Student: An arginine stands amid the nonpolar side chains of this site, on a four helix bundle protein from Burkholderiaceae. What suits such a surface?

The target is: MLTRTRTLSPDSAGSGYGATIVVVKAARDLVDAHRRLHGSVLRFLSRFDDAGRAVRERPQPLETLVGQLEKKARAAGFARMRELSATVQAAREAARQREWLFADSFGTDAPALQEAARALERLDATLVGLCVEHVLQTTAPRAAKSRARRTRQDN

The starting minibinder is: MSEEEKELERLKKELLSMLQEQYDNLEEARRFVRKSDMDKEEKEEELDGIEEQMEELKKLMKYVKSL

This is the structural model for those sequences.
Amino acid sequence: MLTRTRTLSPDSAGSGYGATIVVVKAARDLVDAHRRLHGSVLRFLSRFDDAGRAVRERPQPLETLVGQLEKKARAAGFARMRELSATVQAAREAARQREWLFADSFGTDAPALQEAARALERLDATLVGLCVEHVLQTTAPRAAKSRARRTRQDN
Amino acid sequence: MSEEEKELERLKKELLSMLQEQYDNLEEARRFVRKSDMDKEEKEEELDGIEEQMEELKKLMKYVKSL
Repeated sequence: MLTRTRTLSPDSAGSGYGATIVVVKAARDLVDAHRRLHGSVLRFLSRFDDAGRAVRERPQPLETLVGQLEKKARAAGFARMRELSATVQAAREAARQREWLFADSFGTDAPALQEAARALERLDATLVGLCVEHVLQTTAPRAAKSRARRTRQDN
Repeated sequence: MSEEEKELERLKKELLSMLQEQYDNLEEARRFVRKSDMDKEEKEEELDGIEEQMEELKKLMKYVKSL
């Protein structure tokens, strides 16, 4: 019974399973990183208006949501728009890489999947940091008011 | 079944579950857009994007099952 599946070329069979395990783990990590970033974008969107709740209930593609986030943050005078716009552009590019892997159904290069996952994780960390800063600004009305006035003056 | 084979099976199940969740979310989005009062051109564009991603997820799930 065990022989049928796999003592016959244990190094080869173990090497085959080992390589496939690494690829599947990398794919799982990539899907999980995308999911986390998607959720973080939705949470950030929810900070700008009631429409954010409707967005949270619609599982729109990540690249669509990051575009909406950039638009809403700009309209609200978010203080760190340059940093946010750079993050949005990087997220859009990273999301296209994940979609390309899905479209080919052969994103089997474990190092490529691992790097894509790490890229999304770094973007998520950056985005979460920007969101936390926004929340702190909106719960400290004096600081948020001061920044909004300064942004308006600089325009 | 070897320890590695059991590990692969568990990982495949986990990944497929996560992909199915993404697919189900897109199905919900599709139903929402279909029922919305969105402009016809905008609606068609949104549906095309959703359906493309659903097809890509089906391909990926099929590939994962074959591993």

Tutor: Every structure and binding outcome here is a computer prediction, not a measurement. Each variant is built on the best design so far, the incumbent, and replaces it only by improving on it.

Student: If the binder acquires E14W, which way does binding move?

Tutor: Sharply downward, the prediction says. Tryptophan still lies against target R28, that arginine, but loses glutamate's salt bridge to it, so the charge probably matters. Binder E4 also leaves target I21.

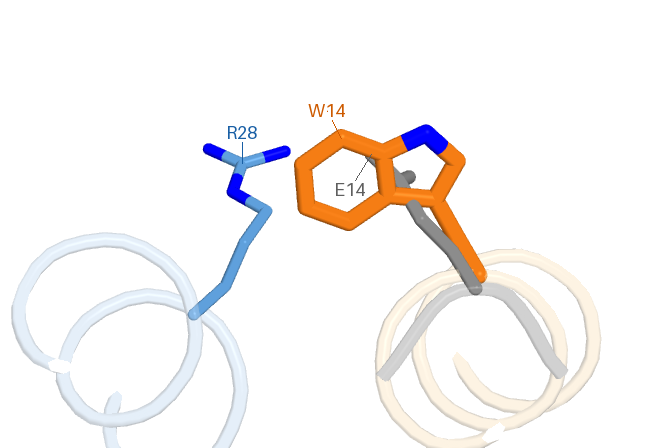
E14W beside target R28, with the old side chain gray, the new one orange and target residues blue. Here and below, any dashes link polar atoms that lie close in one sampled model; some don't hold up in repeat predictions, and the text doesn't count them.

Student: What does E4D+Q53F do to affinity?

Tutor: It reduces predicted affinity. Binder D4 keeps its contacts with target Y17 and I21. Position 53 goes from grazing target P61, E63 and E99 to leaning on H34 and R98. A ring may suit those largely polar surroundings poorly, though this pair cannot isolate it.

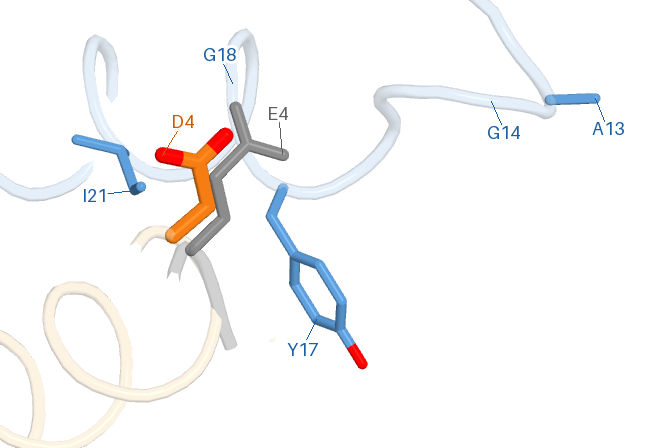
E4D with target Y17 and I21.

Student: Does L60M weaken the interaction?

Tutor: No, the modelled interaction is essentially unaffected. Methionine covers target F102 as leucine does, one greasy side chain for another, although binder L67 loses target T20.

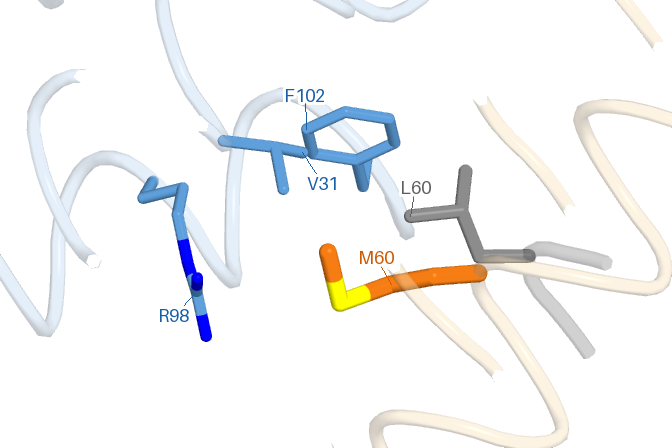
L60M with target V31, R98 and F102.

Student: Is M1G+F32Y a better or worse binder than the incumbent?

Tutor: Neither; predicted binding is about the same. Either ring at binder position 32 rests on target R58. Position 1, previously without a steady partner, just brushes target Y17, while binder E5 loses its hydrogen bond there.

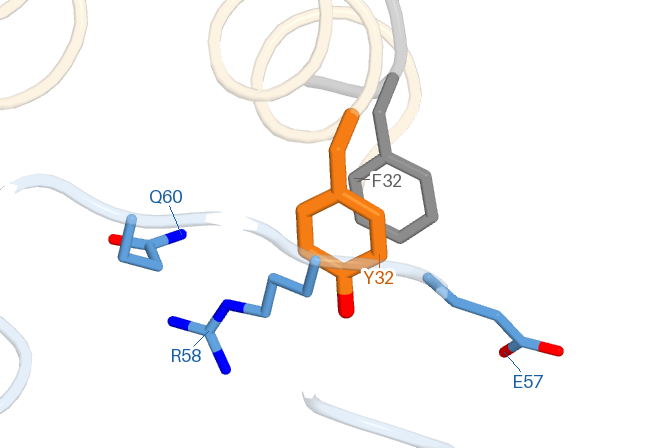
F32Y with target E57, R58 and Q60.

Student: Does E5R+E56Q loosen the binder's hold?

Tutor: No, the predicted hold becomes firmer, and this is the new incumbent. Binder R5 stays against target Y17, without glutamate's hydrogen bond. Q56 removes a negative charge near target E99, and only skims that residue and A103. Relief of repulsion is plausible, but neither substitution is tested alone.

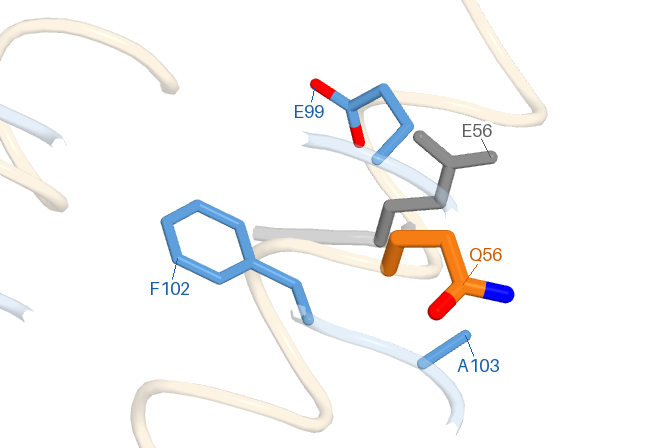
E56Q with target E99, F102 and A103.

Student: Does L19F+Q56W cost us anything?

Tutor: Yes, some predicted binding is lost. Binder F19 presses on target V31 and W56 on target E99 and F102, where their predecessors make only glancing contacts. Binder Q53, however, loses a hydrogen bond to target E63, so the added bulk may disturb the fit nearby.

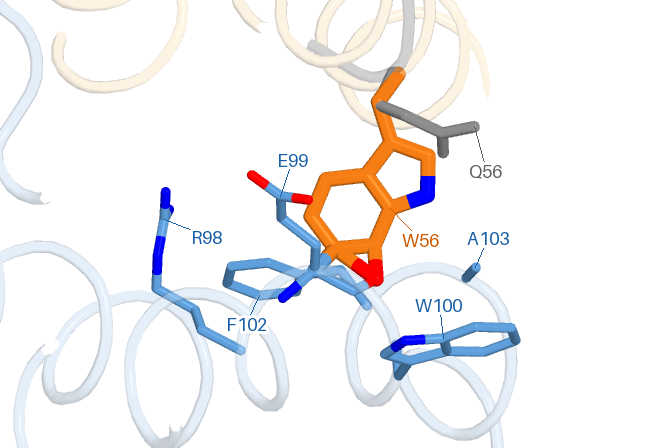
Q56W with target E99, F102 and A103.

Student: Suppose the incumbent acquires F32Y alone. Where does binding go?

Tutor: Probably nowhere; the prediction stays flat. The ring trades target R58 for a faint touch on V55, suggesting some latitude here.

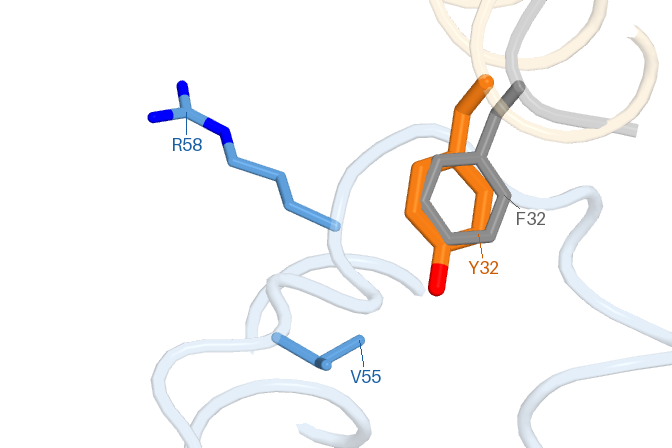
F32Y with target V55 and R58.

Student: How does E28W+L67G affect affinity?

Tutor: It greatly reduces computed affinity. Binder position 28 loses target P59 and finds no steady replacement. Glycine gives up leucine's contact with target T20 and makes a backbone hydrogen bond to target S9. Other contacts shift too, with binder F32 leaving target R58. Lost packing at both ends of the site may be responsible.

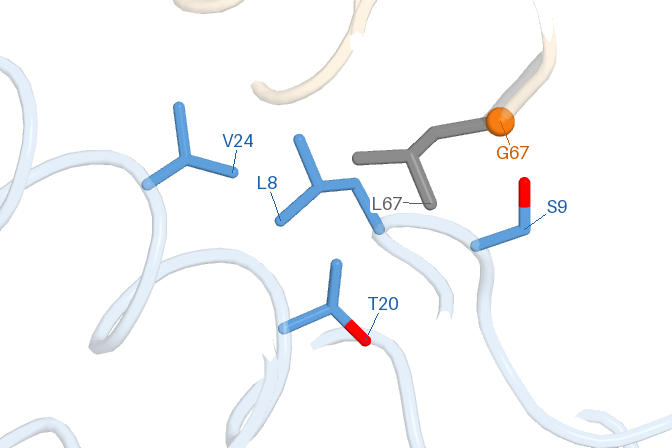
L67G with target L8, S9, T20 and V24.

Student: Is the interaction weaker with Y63E?

Tutor: No, it is predicted to be essentially unchanged. The binder's new glutamate loses target G107 but keeps F106, which binder L67 now reaches too. The tyrosine ring seems dispensable.

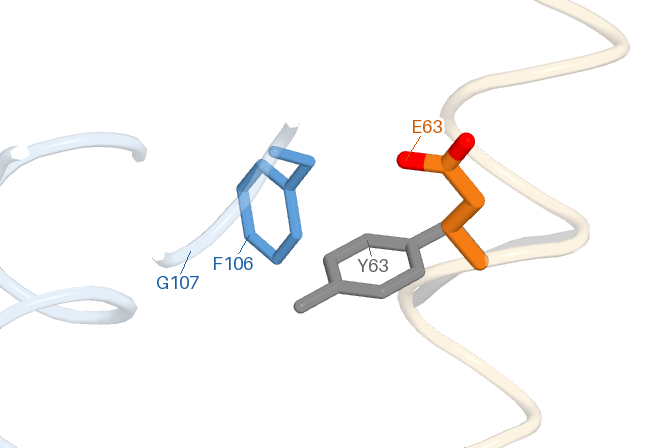
Y63E with target F106 and G107.

Student: I'm deciding whether to order L15A+A29K. Does it bind better or worse?

Tutor: Far worse, by prediction. In the incumbent, L15 nestles against target A27, R28 and V31, and A29 against target P59. The variant cannot be placed reliably, so its contacts are unknown. Alanine might leave a hollow, or lysine might crowd the proline.

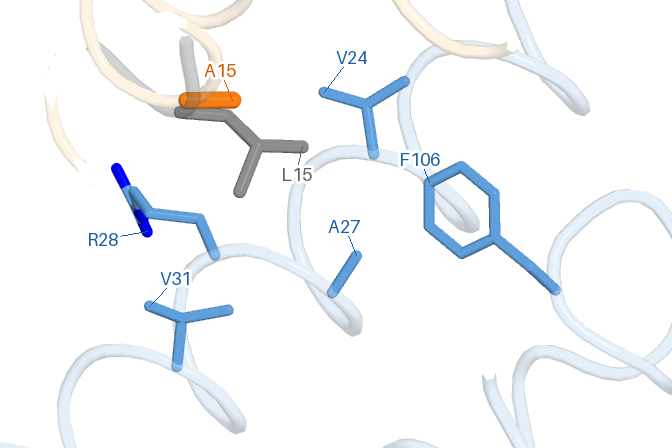
L15A laid onto the incumbent's pose, with target A27, R28 and V31.

Student: Does L8H+L15M reduce the hold on the target?

Tutor: Yes, the expected hold is greatly reduced, and no trustworthy bound arrangement emerges. The incumbent's L8 sits against target Y17, T20 and I21. Polar histidine may suit that patch badly, or methionine may fill L15's place poorly; their effects cannot be separated.

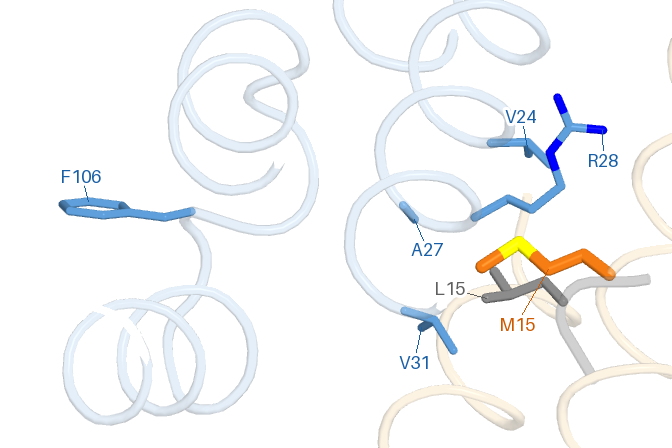
L15M with target A27, R28 and V31.

Student: Is there a cost to L60V?

Tutor: No, predicted binding holds. The smaller valine still reaches target F102 and F106, while binder L8 gains target V24 and binder L26 gains target P61. Position 60 seems to accept several nonpolar shapes.

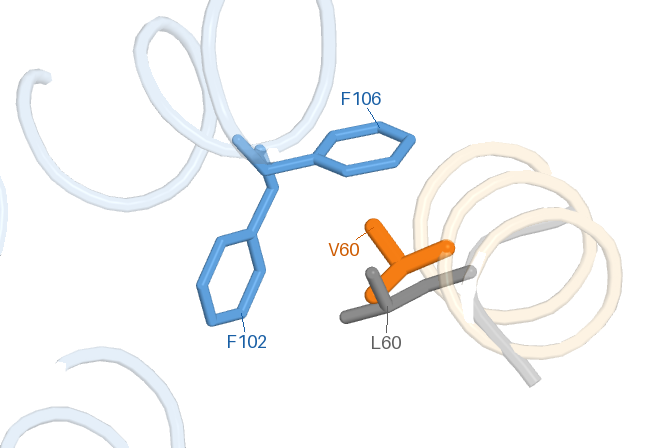
L60V with target F102 and F106.

Student: Which direction would Q53F alone take binding?

Tutor: Downward, in the prediction. Glutamine's hydrogen bond to target E63 gives way to a ring against E99. Binder Q22 also loses its hydrogen bond to target R98, and binder L60 and V64 leave target F106. A polar side chain appears to fit better here.

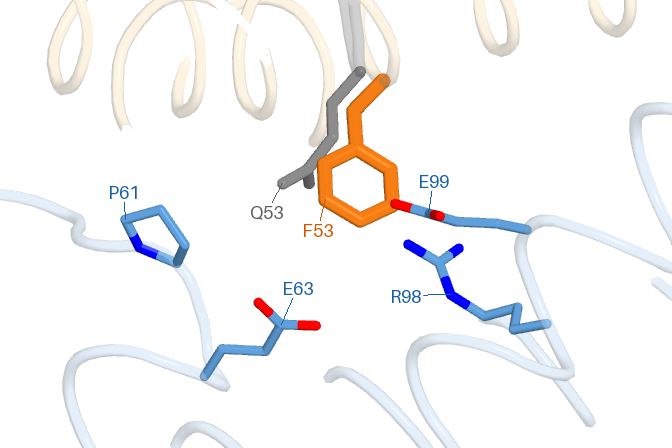
Q53F with target P61, E63, R98 and E99.

Student: What happens to affinity with M18V+L67M?

Tutor: Predicted affinity falls steeply. Binder M18 spans target R28, V31, D32 and R35, whereas valine reaches only V31. Binder M67 keeps target T20 and adds V24. Lost reach at position 18 is a likely but unproven cause, and binder E52 also comes near the like-charged target E99.

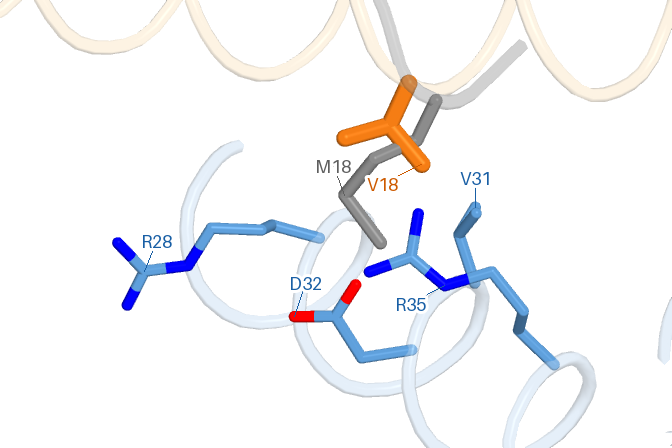
M18V with target R28, V31, D32 and R35.

Student: Does L15I weaken the interaction?

Tutor: Yes, the modelled interaction is far weaker. Isoleucine keeps target R28 but exchanges A27 and V31 for V24. Some contacts form elsewhere, while binder E46 loses its hydrogen bond to target T64. Leucine and isoleucine are the same size, so where the side chain branches probably matters.

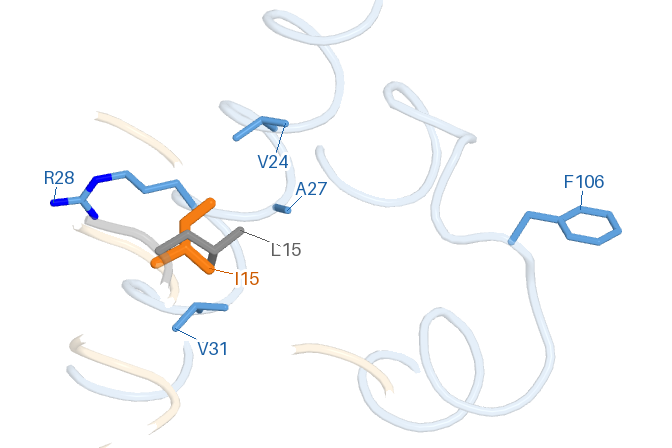
L15I with target V24, A27, R28 and V31.

Student: Would M1Y+E21Y bind better or worse than the incumbent?

Tutor: Worse; predicted binding drops. Binder E21's salt bridge to target R35 disappears, and Y21 finds no lasting partner. Y1 merely grazes target Y17, so the missing charge pair is the likelier explanation.

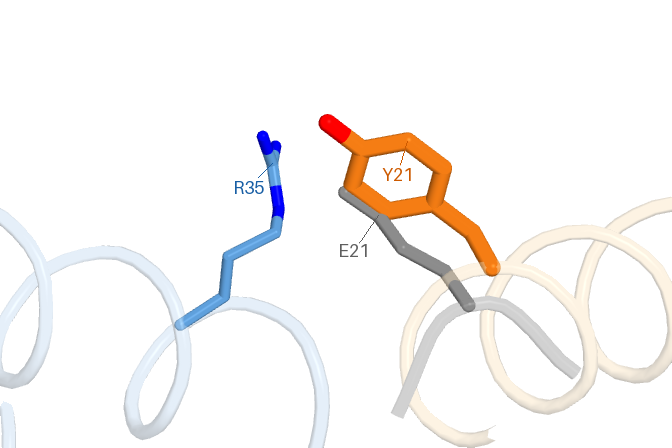
E21Y with target R35.

Student: Does the binder hold on less well with L8M+E14D?

Tutor: Yes, the computed hold is reduced. Methionine keeps target T20 and I21 but swaps Y17 for V24. The shorter aspartate retains the salt bridge to target R28 without lying along it. Binder E4 and E7 lose target Y17 and I21, respectively. Preserving charge apparently isn't enough when packing changes.

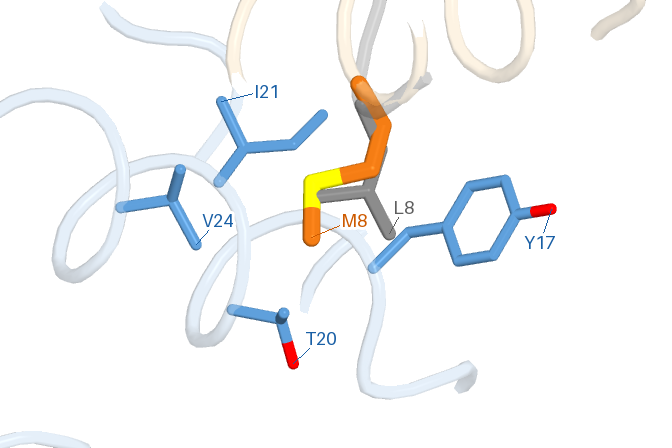
L8M with target Y17, T20, I21 and V24.

Student: Do we give up any binding with L8I+E46T?

Tutor: Yes, the predicted loss is large. Isoleucine keeps target Y17, T20 and I21. Threonine loses glutamate's hydrogen bond to target T64, only skimming it and P61, and binder E52 approaches the negative target E99. These changes don't clearly explain so large a drop.

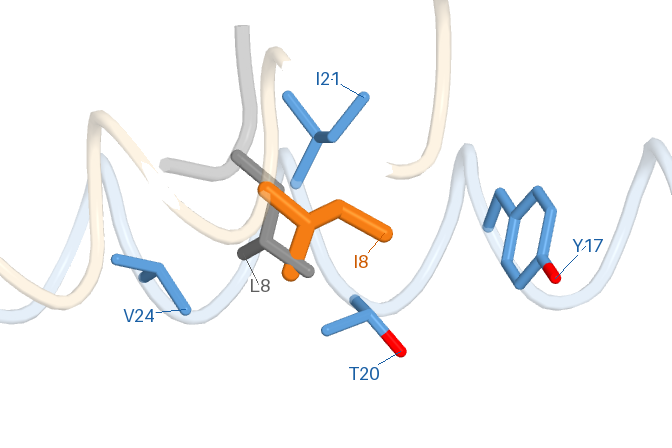
L8I with target Y17, T20, I21 and V24.

Student: If the incumbent acquires N25Y, which way does binding move?

Tutor: Upward, the prediction says, making this the incumbent. Asparagine hardly reaches target P59. Tyrosine fits against target H38, P59 and Q60, hydrogen bonding to H38 and the backbone of Q60. Its ring and hydroxyl appear to fill unused space, outweighing binder E46's lost hydrogen bond to target T64.

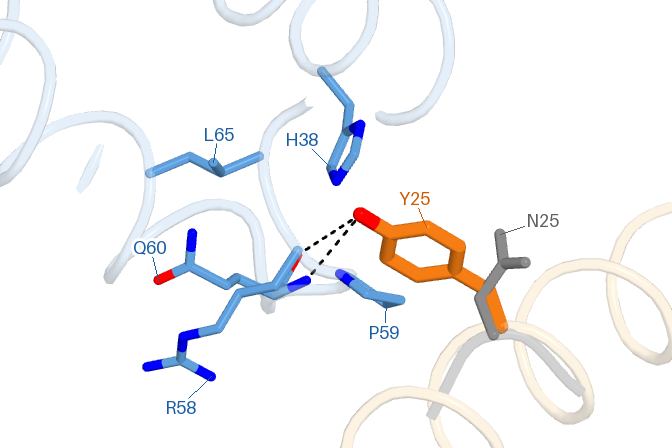
N25Y with target H38, P59 and Q60.

Student: Which design is best overall?

Tutor: The one carrying E5R+N25Y+E56Q, with a confidently modelled interface and far better predicted binding than the start.

Its sequence is: MSEERKELERLKKELLSMLQEQYDYLEEARRFVRKSDMDKEEKEEELDGIEEQMEQLKKLMKYVKSL

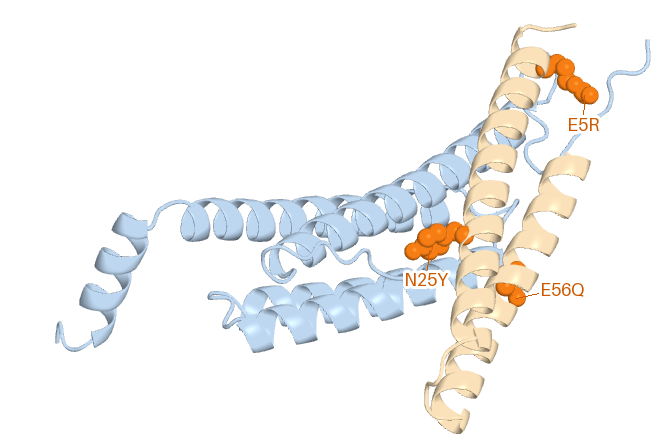
The final complex, with the target pale blue, the binder pale orange and side chains that differ from the start as orange spheres.

Student: So what does this target want from a binder?

Tutor: The predictions favor a nonpolar stripe on the binder's first helix: L8 against target Y17, T20 and I21, then L15 and the long M18 around target R28 and V31. Beside it they favor glutamates at 14 and 21, paired with target R28 and R35, and tyrosine at 25, between target H38 and the P59 loop. On the second helix, they favor polar Q53 facing target E63, perhaps a neutral residue at 56 near target E99, and a nonpolar side chain at 60 on target F102.

Binder positions 32, 60 and 63 tolerate the substitutions tried. The predictions argue against isoleucine at 15 and against aromatic rings that displace salt bridges or hydrogen bonds. Less certainly, because those substitutions come in pairs, they also argue against replacing L8 or shortening L15 or M18.